Mutating a 93-residue minibinder against a bacterial DUF4313 domain-containing protein

The target is a DUF4313 domain-containing protein from bacteria, possibly one domain of the full protein.

Target sequence: MIPTWIIHFIPCGQVSYHTHGLNAYGSLELELNLPLEPNQGSVFINLIANEIAEKGKRYRSGDREDDVFNLPVYLYETTPIQPSGSNDRVLRILFCDPAGRYPWEPECEGMYSRQLNVLEKKEMATLLHTRKNGDFHSGPN
Starting binder: NDQEIEFIEAYIYRDEDGNEYLVFELRGKFGDEEFRIEIFIPVSEFEPLSDDDDGNFDIDLDEFFEIFDKMLERMFEKYDIDFDDIFELFLKR

Folding the sequences together gives this model.
Amino acid sequence: MIPTWIIHFIPCGQVSYHTHGLNAYGSLELELNLPLEPNQGSVFINLIANEIAEKGKRYRSGDREDDVFNLPVYLYETTPIQPSGSNDRVLRILFCDPAGRYPWEPECEGMYSRQLNVLEKKEMATLLHTRKNGDFHSGPN
Amino acid sequence: NDQEIEFIEAYIYRDEDGNEYLVFELRGKFGDEEFRIEIFIPVSEFEPLSDDDDGNFDIDLDEFFEIFDKMLERMFEKYDIDFDDIFELFLKR
């Protein structure tokens, strides 16, 4: 079946993939910025898009998805790399490096580290630290 | 090997700043999952030879793959990455 959204691939500048049409499901558009070829990039981003569209999942910034990829991925709300129309926010899918280190961690390597800029690394690390240390305060927010 | 790509069309898109892109619209299939993708390649990255005074150009499948392969080659040179390693890391067989 053909999804109701389309994927935009921009291979120049900072490589990016993003969806157009997930707002119909009440979700921010997704973004992925690993240098995947278009077939693979489409598969990767659609694995999360299908959780939203077909299973009704809703992701918030800092959420971890354990069941879609072989390794956990994280969703991070931020400004799109390539601004497009009126969309000021995306959910970026964050992947670890081959050693299991995520882009907000200091030892994350190469292109995996470049999934986040310096400010975004600090924001994501703070968000996850707050969630970890909120044991006595395990409510939303 | 269950990857199939159908070329739908190619066209020139000009944004509000006057930048021109060669846009490829594709429909693909990986296993049972179908996808639609538009690939935006700045025309400034290429110097298309033809003088297209007669209107829209027509890109056949061989021309598409030549441009597509060049785009991928430039991307891979920039990142210096074994592309299959990423796929295998996150998607098991």

Everything below, structures and binding effects alike, comes out of computation; none of it was measured.

1. E33L + L91I, made on the starting design, is predicted to bind better, so both mutations carry forward. Residue 33 is in the binder's third strand, where Glu33 hydrogen-bonds to the target's Asn50. Leu33 gives that up and packs on the target's Val43, Asn46 and Leu47. Residue 91, in the loop after the second helix, keeps its packing on the target's Phe44 and Phe69, and its backbone now hydrogen-bonds to Asn70. A likely reason for the gain is that a nonpolar side chain suits Val43 and Leu47 better than a charged one, though the two mutations are not separated.

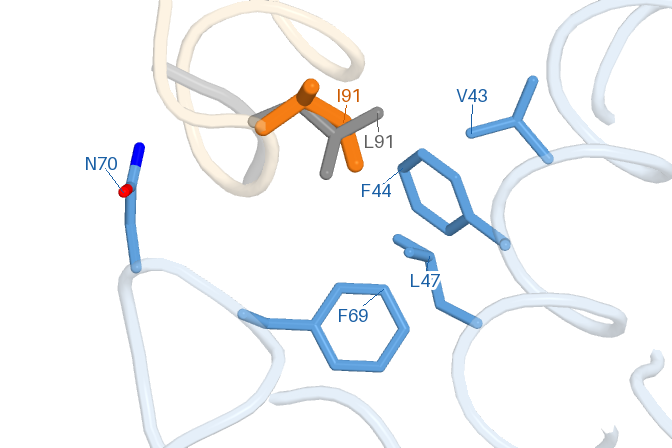
Close-up of L91I, with the old side chain in gray, the new one in orange and the target's Val43, Phe44, Leu47, Phe69 and Asn70 in blue. These views use one predicted model apiece and draw its polar contacts as dashes; a bond that most other predictions lack is treated as absent in the text.

2. F35W + I81Y is superior by the score and becomes the best design so far. Residue 35 is also in the third strand, and Trp35 packs on the same target residues as Phe35 did, Asn39 and Ser42. Tyr81, in the loop after the first helix, keeps Met111 of the target but loses Pro35. Elsewhere, the side chain of the binder's Gln3 now hydrogen-bonds to the backbone of Asn39, and the binder's Ile41 and Met75 reach Pro11. The larger aromatic surface of tryptophan may help, but the contacts don't say which mutation matters more.

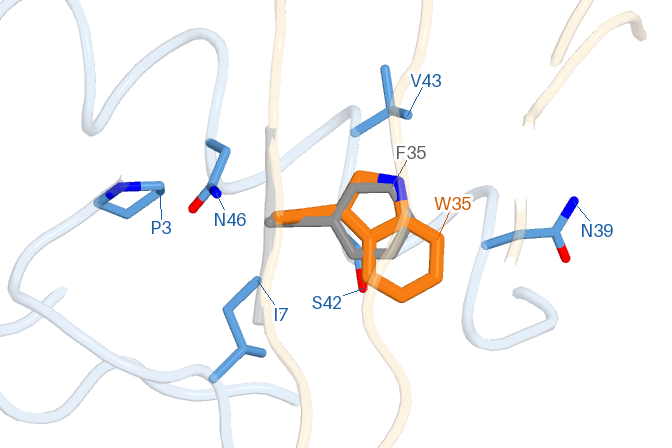
Close-up of F35W beside the target's Pro3, Ile7, Asn39, Ser42, Val43 and Asn46.

3. W35F + E45L, on that new best, is expected to reduce affinity by a large margin, and neither mutation is kept. Phe35 holds on to the target's Ser42 but no longer packs on Asn39. In the loop after the third strand, Glu45 packs on the target's Cys12, while Leu45 makes only slight contact with it. The binder's Ile41 and Met75 also lose Pro11, and its Tyr79 loses Val15. The smaller ring at 35 probably covers less of the target, but E45L could share the blame.

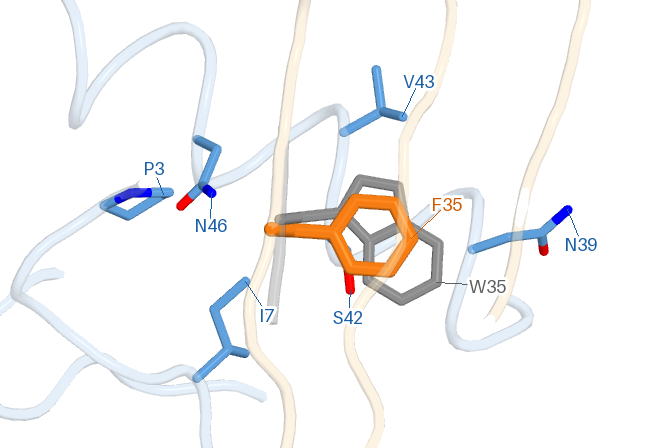
Close-up of W35F beside the target's Pro3, Ile7, Asn39, Ser42, Val43 and Asn46.

4. L33V + K92T makes almost no difference to predicted binding, so the best design so far stays as it was. Val33 packs on the same three target residues as Leu33: Val43, Asn46 and Leu47. Near the binder's C-terminus, the backbone of Lys92 hydrogen-bonds to Asn70, and Thr92 loses that bond. The likely reading is that a somewhat smaller nonpolar side chain still serves at 33, and that the bond at 92 is worth little.

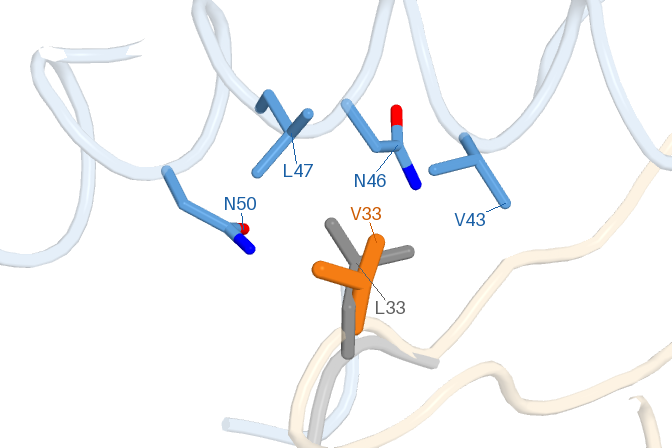
Close-up of L33V beside the target's Val43, Asn46, Leu47 and Asn50.

5. E34V + L89N also comes out about level with the best design so far, and is not carried forward. Val34 keeps everything Glu34 had: packing on the target's Pro3 and a hydrogen bond to Asn46. That bond comes from the binder's backbone, so it need not depend on the side chain. On the second helix, Leu89 packs on the target's Leu71 and Pro98, whereas Asn89 scarcely meets Leu71. Since the score hardly moves, the packing at 89 is probably not critical.

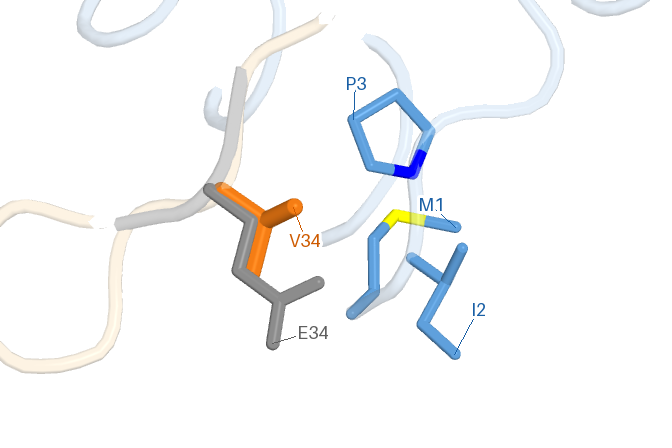
Close-up of E34V beside the target's Met1, Ile2 and Pro3.

6. Q3N + E25I is predicted to bind much worse, and the best design so far is unchanged. Asn3, near the binder's N-terminus, keeps both the packing on the target's Asn39 and the side-chain hydrogen bond to its backbone. Glu25, in the second strand, has only a marginal contact with Ile6, and Ile25 has no steady one. The binder's Arg36 loses its backbone-to-backbone bond with Ile7. These small changes don't account for so large a drop, so the cause stays open.

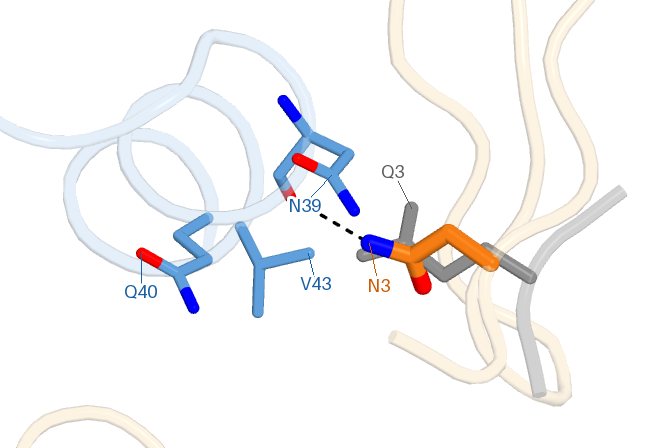
Close-up of Q3N beside the target's Asn39, Gln40 and Val43.

7. L33F + F87Y is expected to hurt badly, and both mutations are dropped. Phe33 keeps the target's Asn46 but loses Val43 and Leu47, the two nonpolar partners that Leu33 and Val33 both hold. On the second helix, Tyr87 keeps Gln40 and Phe44 and loses Val43. The backbone bond from the binder's Glu34 to Asn46 disappears too. Phenylalanine is probably too bulky for this spot, although F87Y may add to the loss.

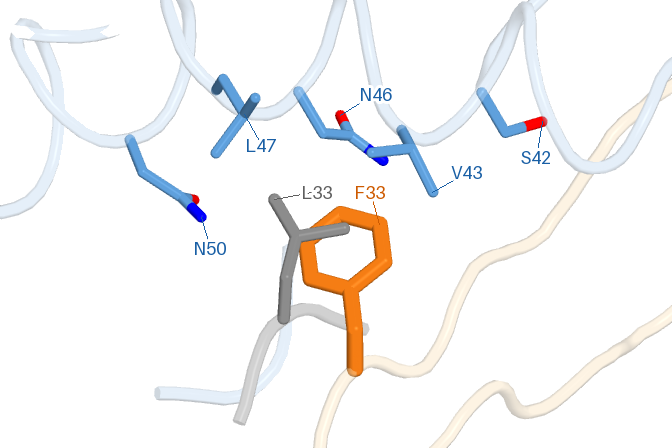
Close-up of L33F beside the target's Ser42, Val43, Asn46, Leu47 and Asn50.

8. F40V + F90W is inferior by the score, and by a lot, so the best design so far stands. In the third strand, Phe40 packs on the target's His8; Val40 loses that packing but keeps the backbone bond with Phe9. On the second helix, Trp90 keeps all of Phe90's partners (Phe44, Phe69, Leu71, Phe95 and Cys96) and adds Val73. Losing an aromatic ring against His8 is a plausible cost. The contacts at 90 show no loss, which doesn't prove that F90W is harmless.

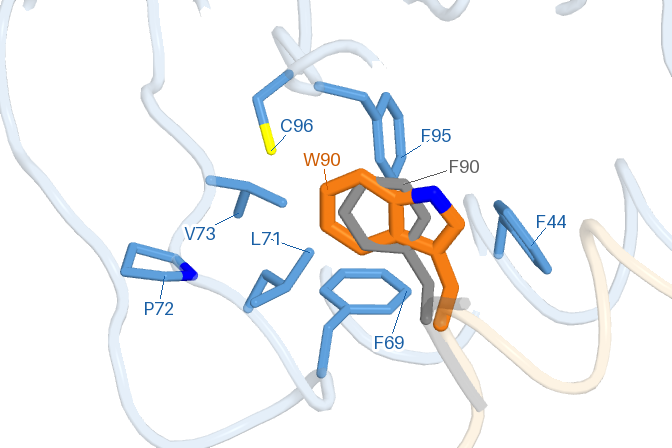
Close-up of F90W beside the target's Phe44, Phe69, Leu71, Pro72, Val73, Phe95 and Cys96.

9. E38W + K92D gives far weaker predicted binding, and nothing is carried forward. Glu38, in the third strand, hydrogen-bonds to the target's His8 through its side chain. Trp38 loses that bond while keeping its packing on Ile6 and its backbone bonds with Ile7 and Phe9. Asp92, like Thr92 earlier, loses the backbone bond to Asn70. Since K92T sat in a design that scored about level, the missing polar, charged group at 38 is the likelier problem, though the new negative charge at 92 isn't ruled out.

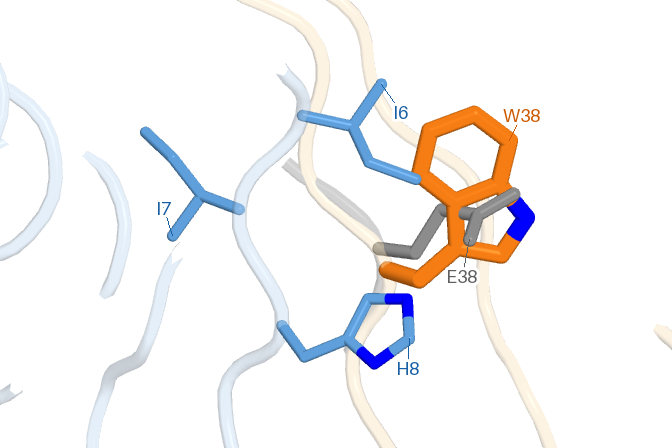
Close-up of E38W beside the target's Ile6, Ile7 and His8.

10. I5H + I37L is predicted to bind worse, so the best design so far remains in place. In the first strand, Ile5 packs on the target's Asn39, while His5 only grazes it. Leu37, in the third strand, keeps all four of Ile37's partners: Ile7, Phe9, Tyr17 and Pro38. Two side-chain bonds to the target's backbone vanish elsewhere, from the binder's Gln3 to Asn39 and from its Lys78 to Gly13. Swapping a nonpolar side chain for a polar one at 5 is a reasonable suspect, but not an isolated one.

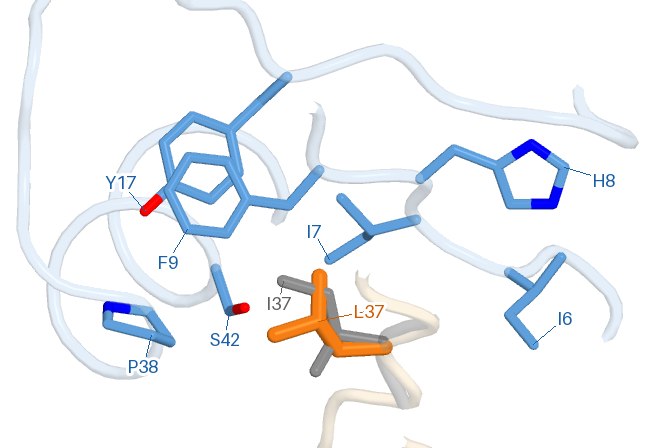
Close-up of I37L beside the target's Ile6, Ile7, His8, Phe9, Tyr17, Pro38 and Ser42.

11. W35N + F76N is expected to reduce affinity, and neither mutation is retained. Asn35 exchanges Trp35's packing on the target's Asn39 and Ser42 for side-chain hydrogen bonds to Asn46 and to the backbone of Trp5. Around it, the binder's Leu33 loses Val43 and Leu47, and Glu34 loses its backbone bond to Asn46. On the first helix, Phe76 packs on the target's Glu37, while Asn76 has no steady contact. The new hydrogen bonds probably don't repay the lost aromatic and nonpolar packing.

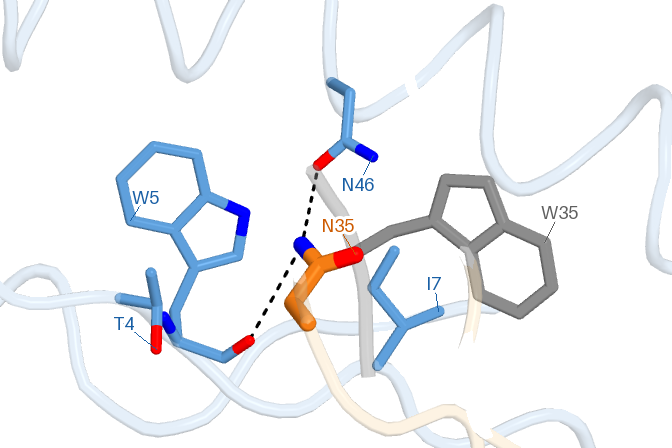
Close-up of W35N, with the old binder laid onto the new pose, beside the target's Thr4, Trp5, Ile7 and Asn46.

12. I5T + L89Q is a near tie with the best design so far, which is left unchanged. Thr5 has only slight contact with the target's Asn39. Gln89 keeps Leu71 and loses the packing on Pro98, but its side chain hydrogen-bonds to the backbone of the target's Cys96 and Asp97. Those polar contacts may offset what is lost. Together with L89N, this suggests that position 89 tolerates polar side chains.

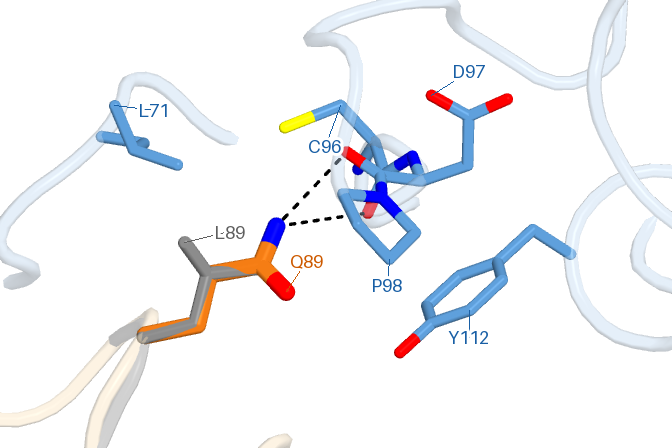
Close-up of L89Q beside the target's Leu71, Cys96, Asp97, Pro98 and Tyr112.

13. R36H + Y81R is predicted to bind better, and both mutations join the best design so far. His36, in the third strand, has the same contacts as Arg36: packing on the target's Ile6 and a backbone-to-backbone bond with Ile7. Arg81 keeps Tyr81's packing on Met111, forms a salt bridge with Glu37 and hydrogen-bonds through its side chain to the backbone of Pro35. Pairing a positive charge with Glu37 is the clearest candidate for the gain, though R36H is not tested alone.

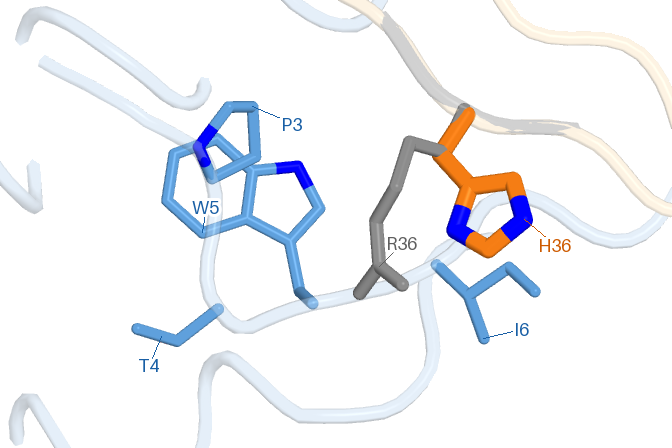
Close-up of R36H beside the target's Pro3, Thr4, Trp5 and Ile6.

14. W35F + I37L, on this updated best, is much inferior by the score and is discarded. Phe35 still packs on the target's Asn39 and Ser42. Leu37 keeps Ile7 and Pro38 but loses Phe9 and Tyr17, which it held in the earlier I37L design. The binder's Gln3 no longer packs on Asn39, and the backbone bond from Lys78 to Arg114 is gone. Less aromatic surface at 35 and less packing at 37 both fit the result, and the design can't separate them.

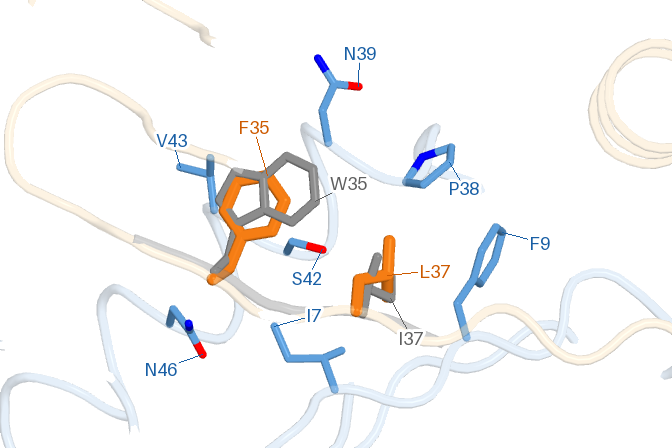
Close-up of W35F and I37L beside the target's Ile7, Phe9, Pro38, Asn39, Ser42, Val43 and Asn46.

15. G28I + R81V is expected to hurt a great deal, so Gly28 and Arg81 both stay. Val81 keeps the packing on the target's Met111 but loses the salt bridge with Glu37 and the bond to the backbone of Pro35, since its side chain has neither charge nor polar group. In the second strand, Gly28 has no steady target contact, and Ile28 adds only faint ones. Meanwhile the binder's Leu33 loses Val43, Asn46 and Leu47 altogether.

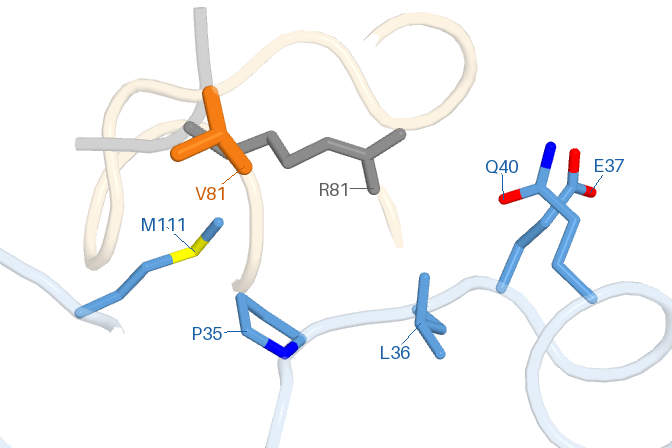
Close-up of R81V beside the target's Pro35, Leu36, Glu37, Gln40 and Met111.

16. F24L + G28I gives much weaker predicted binding, and the best design so far holds. Residue 24, in the second strand, has no steady target contact with either side chain. Ile28 does pack on the target's Pro38 and Asn39 this time, yet Leu33 again loses Val43, Asn46 and Leu47. With the same loss in both G28I designs, the likely explanation is that added bulk at 28 disturbs the neighboring packing, though F24L may contribute.

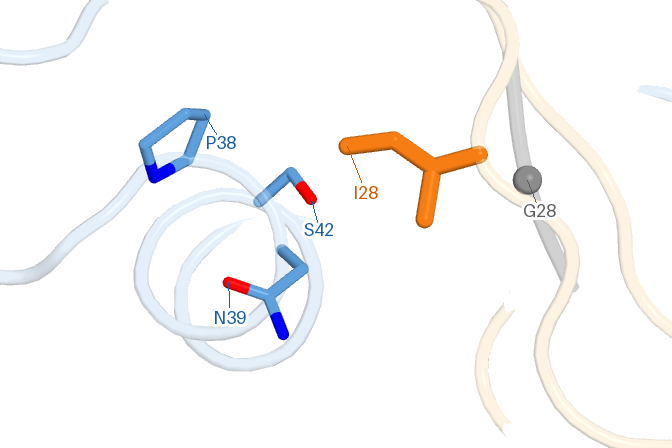
Close-up of G28I beside the target's Pro38, Asn39 and Ser42.

17. I5H + M71L is predicted to bind worse, and neither mutation is kept. His5 has no steady target contact, where Ile5 packs on Asn39, and the binder's Gln3 stops packing on Asn39 as well. On the first helix, Leu71 packs on the target's Cys12 just as Met71 does. The loss around Asn39 is the more visible change, and it echoes the earlier I5H design.

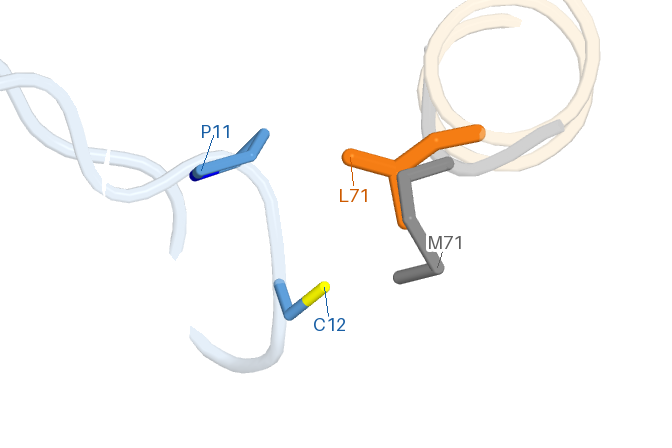
Close-up of M71L beside the target's Pro11 and Cys12.

The overall best is therefore the design from paragraph 13, which carries E33L, F35W, R36H, I81R (by way of tyrosine) and L91I, and is predicted to bind far better than the starting binder.

Final binder: NDQEIEFIEAYIYRDEDGNEYLVFELRGKFGDLEWHIEIFIPVSEFEPLSDDDDGNFDIDLDEFFEIFDKMLERMFEKYDRDFDDIFELFIKR

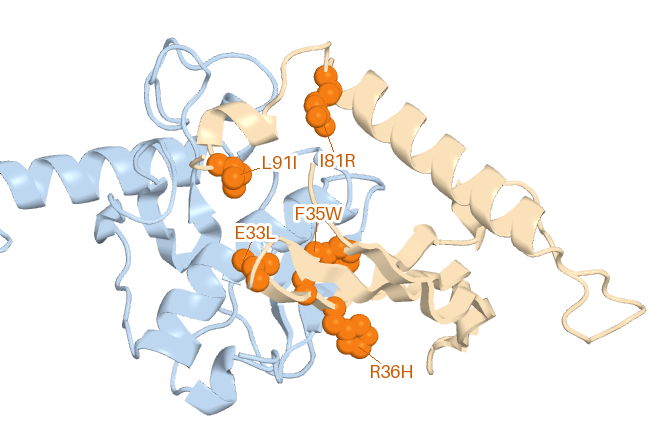
The whole final complex, with the target in pale blue, the binder in pale orange and the side chains that differ from the start as orange spheres.

What this target wants, as far as the predictions go, is a third strand that pairs with Ile7 and Phe9 through its backbone and carries the right side chains. At 33 they favor a mid-sized nonpolar residue, leucine or valine, against Val43 and Leu47; phenylalanine appears only in a much worse design. At 35 they favor tryptophan over Asn39 and Ser42, as every design that replaces it scores worse, always with a second mutation present. Keeping Glu38 for its bond to His8, Phe40 for its packing there and Ile37 is the safer choice, though none was tested alone.

Around the strand, the predictions favor arginine at 81, facing Glu37, and glycine at 28, where isoleucine twice coincides with a large loss. Isoleucine at 5 looks better than histidine, while threonine comes out about even. Position 89 is forgiving: leucine, asparagine and glutamine score about alike. Phe90 fills a largely nonpolar site formed by Phe44, Phe69, Leu71, Phe95 and Cys96, and its one replacement, tryptophan, came in a much worse pair.

The things to avoid are extra bulk at 28 or 33, loss of the tryptophan at 35, and loss of the charged groups at 38 and 81. It is also worth remembering that kept contacts don't guarantee a kept score, as Q3N + E25I shows.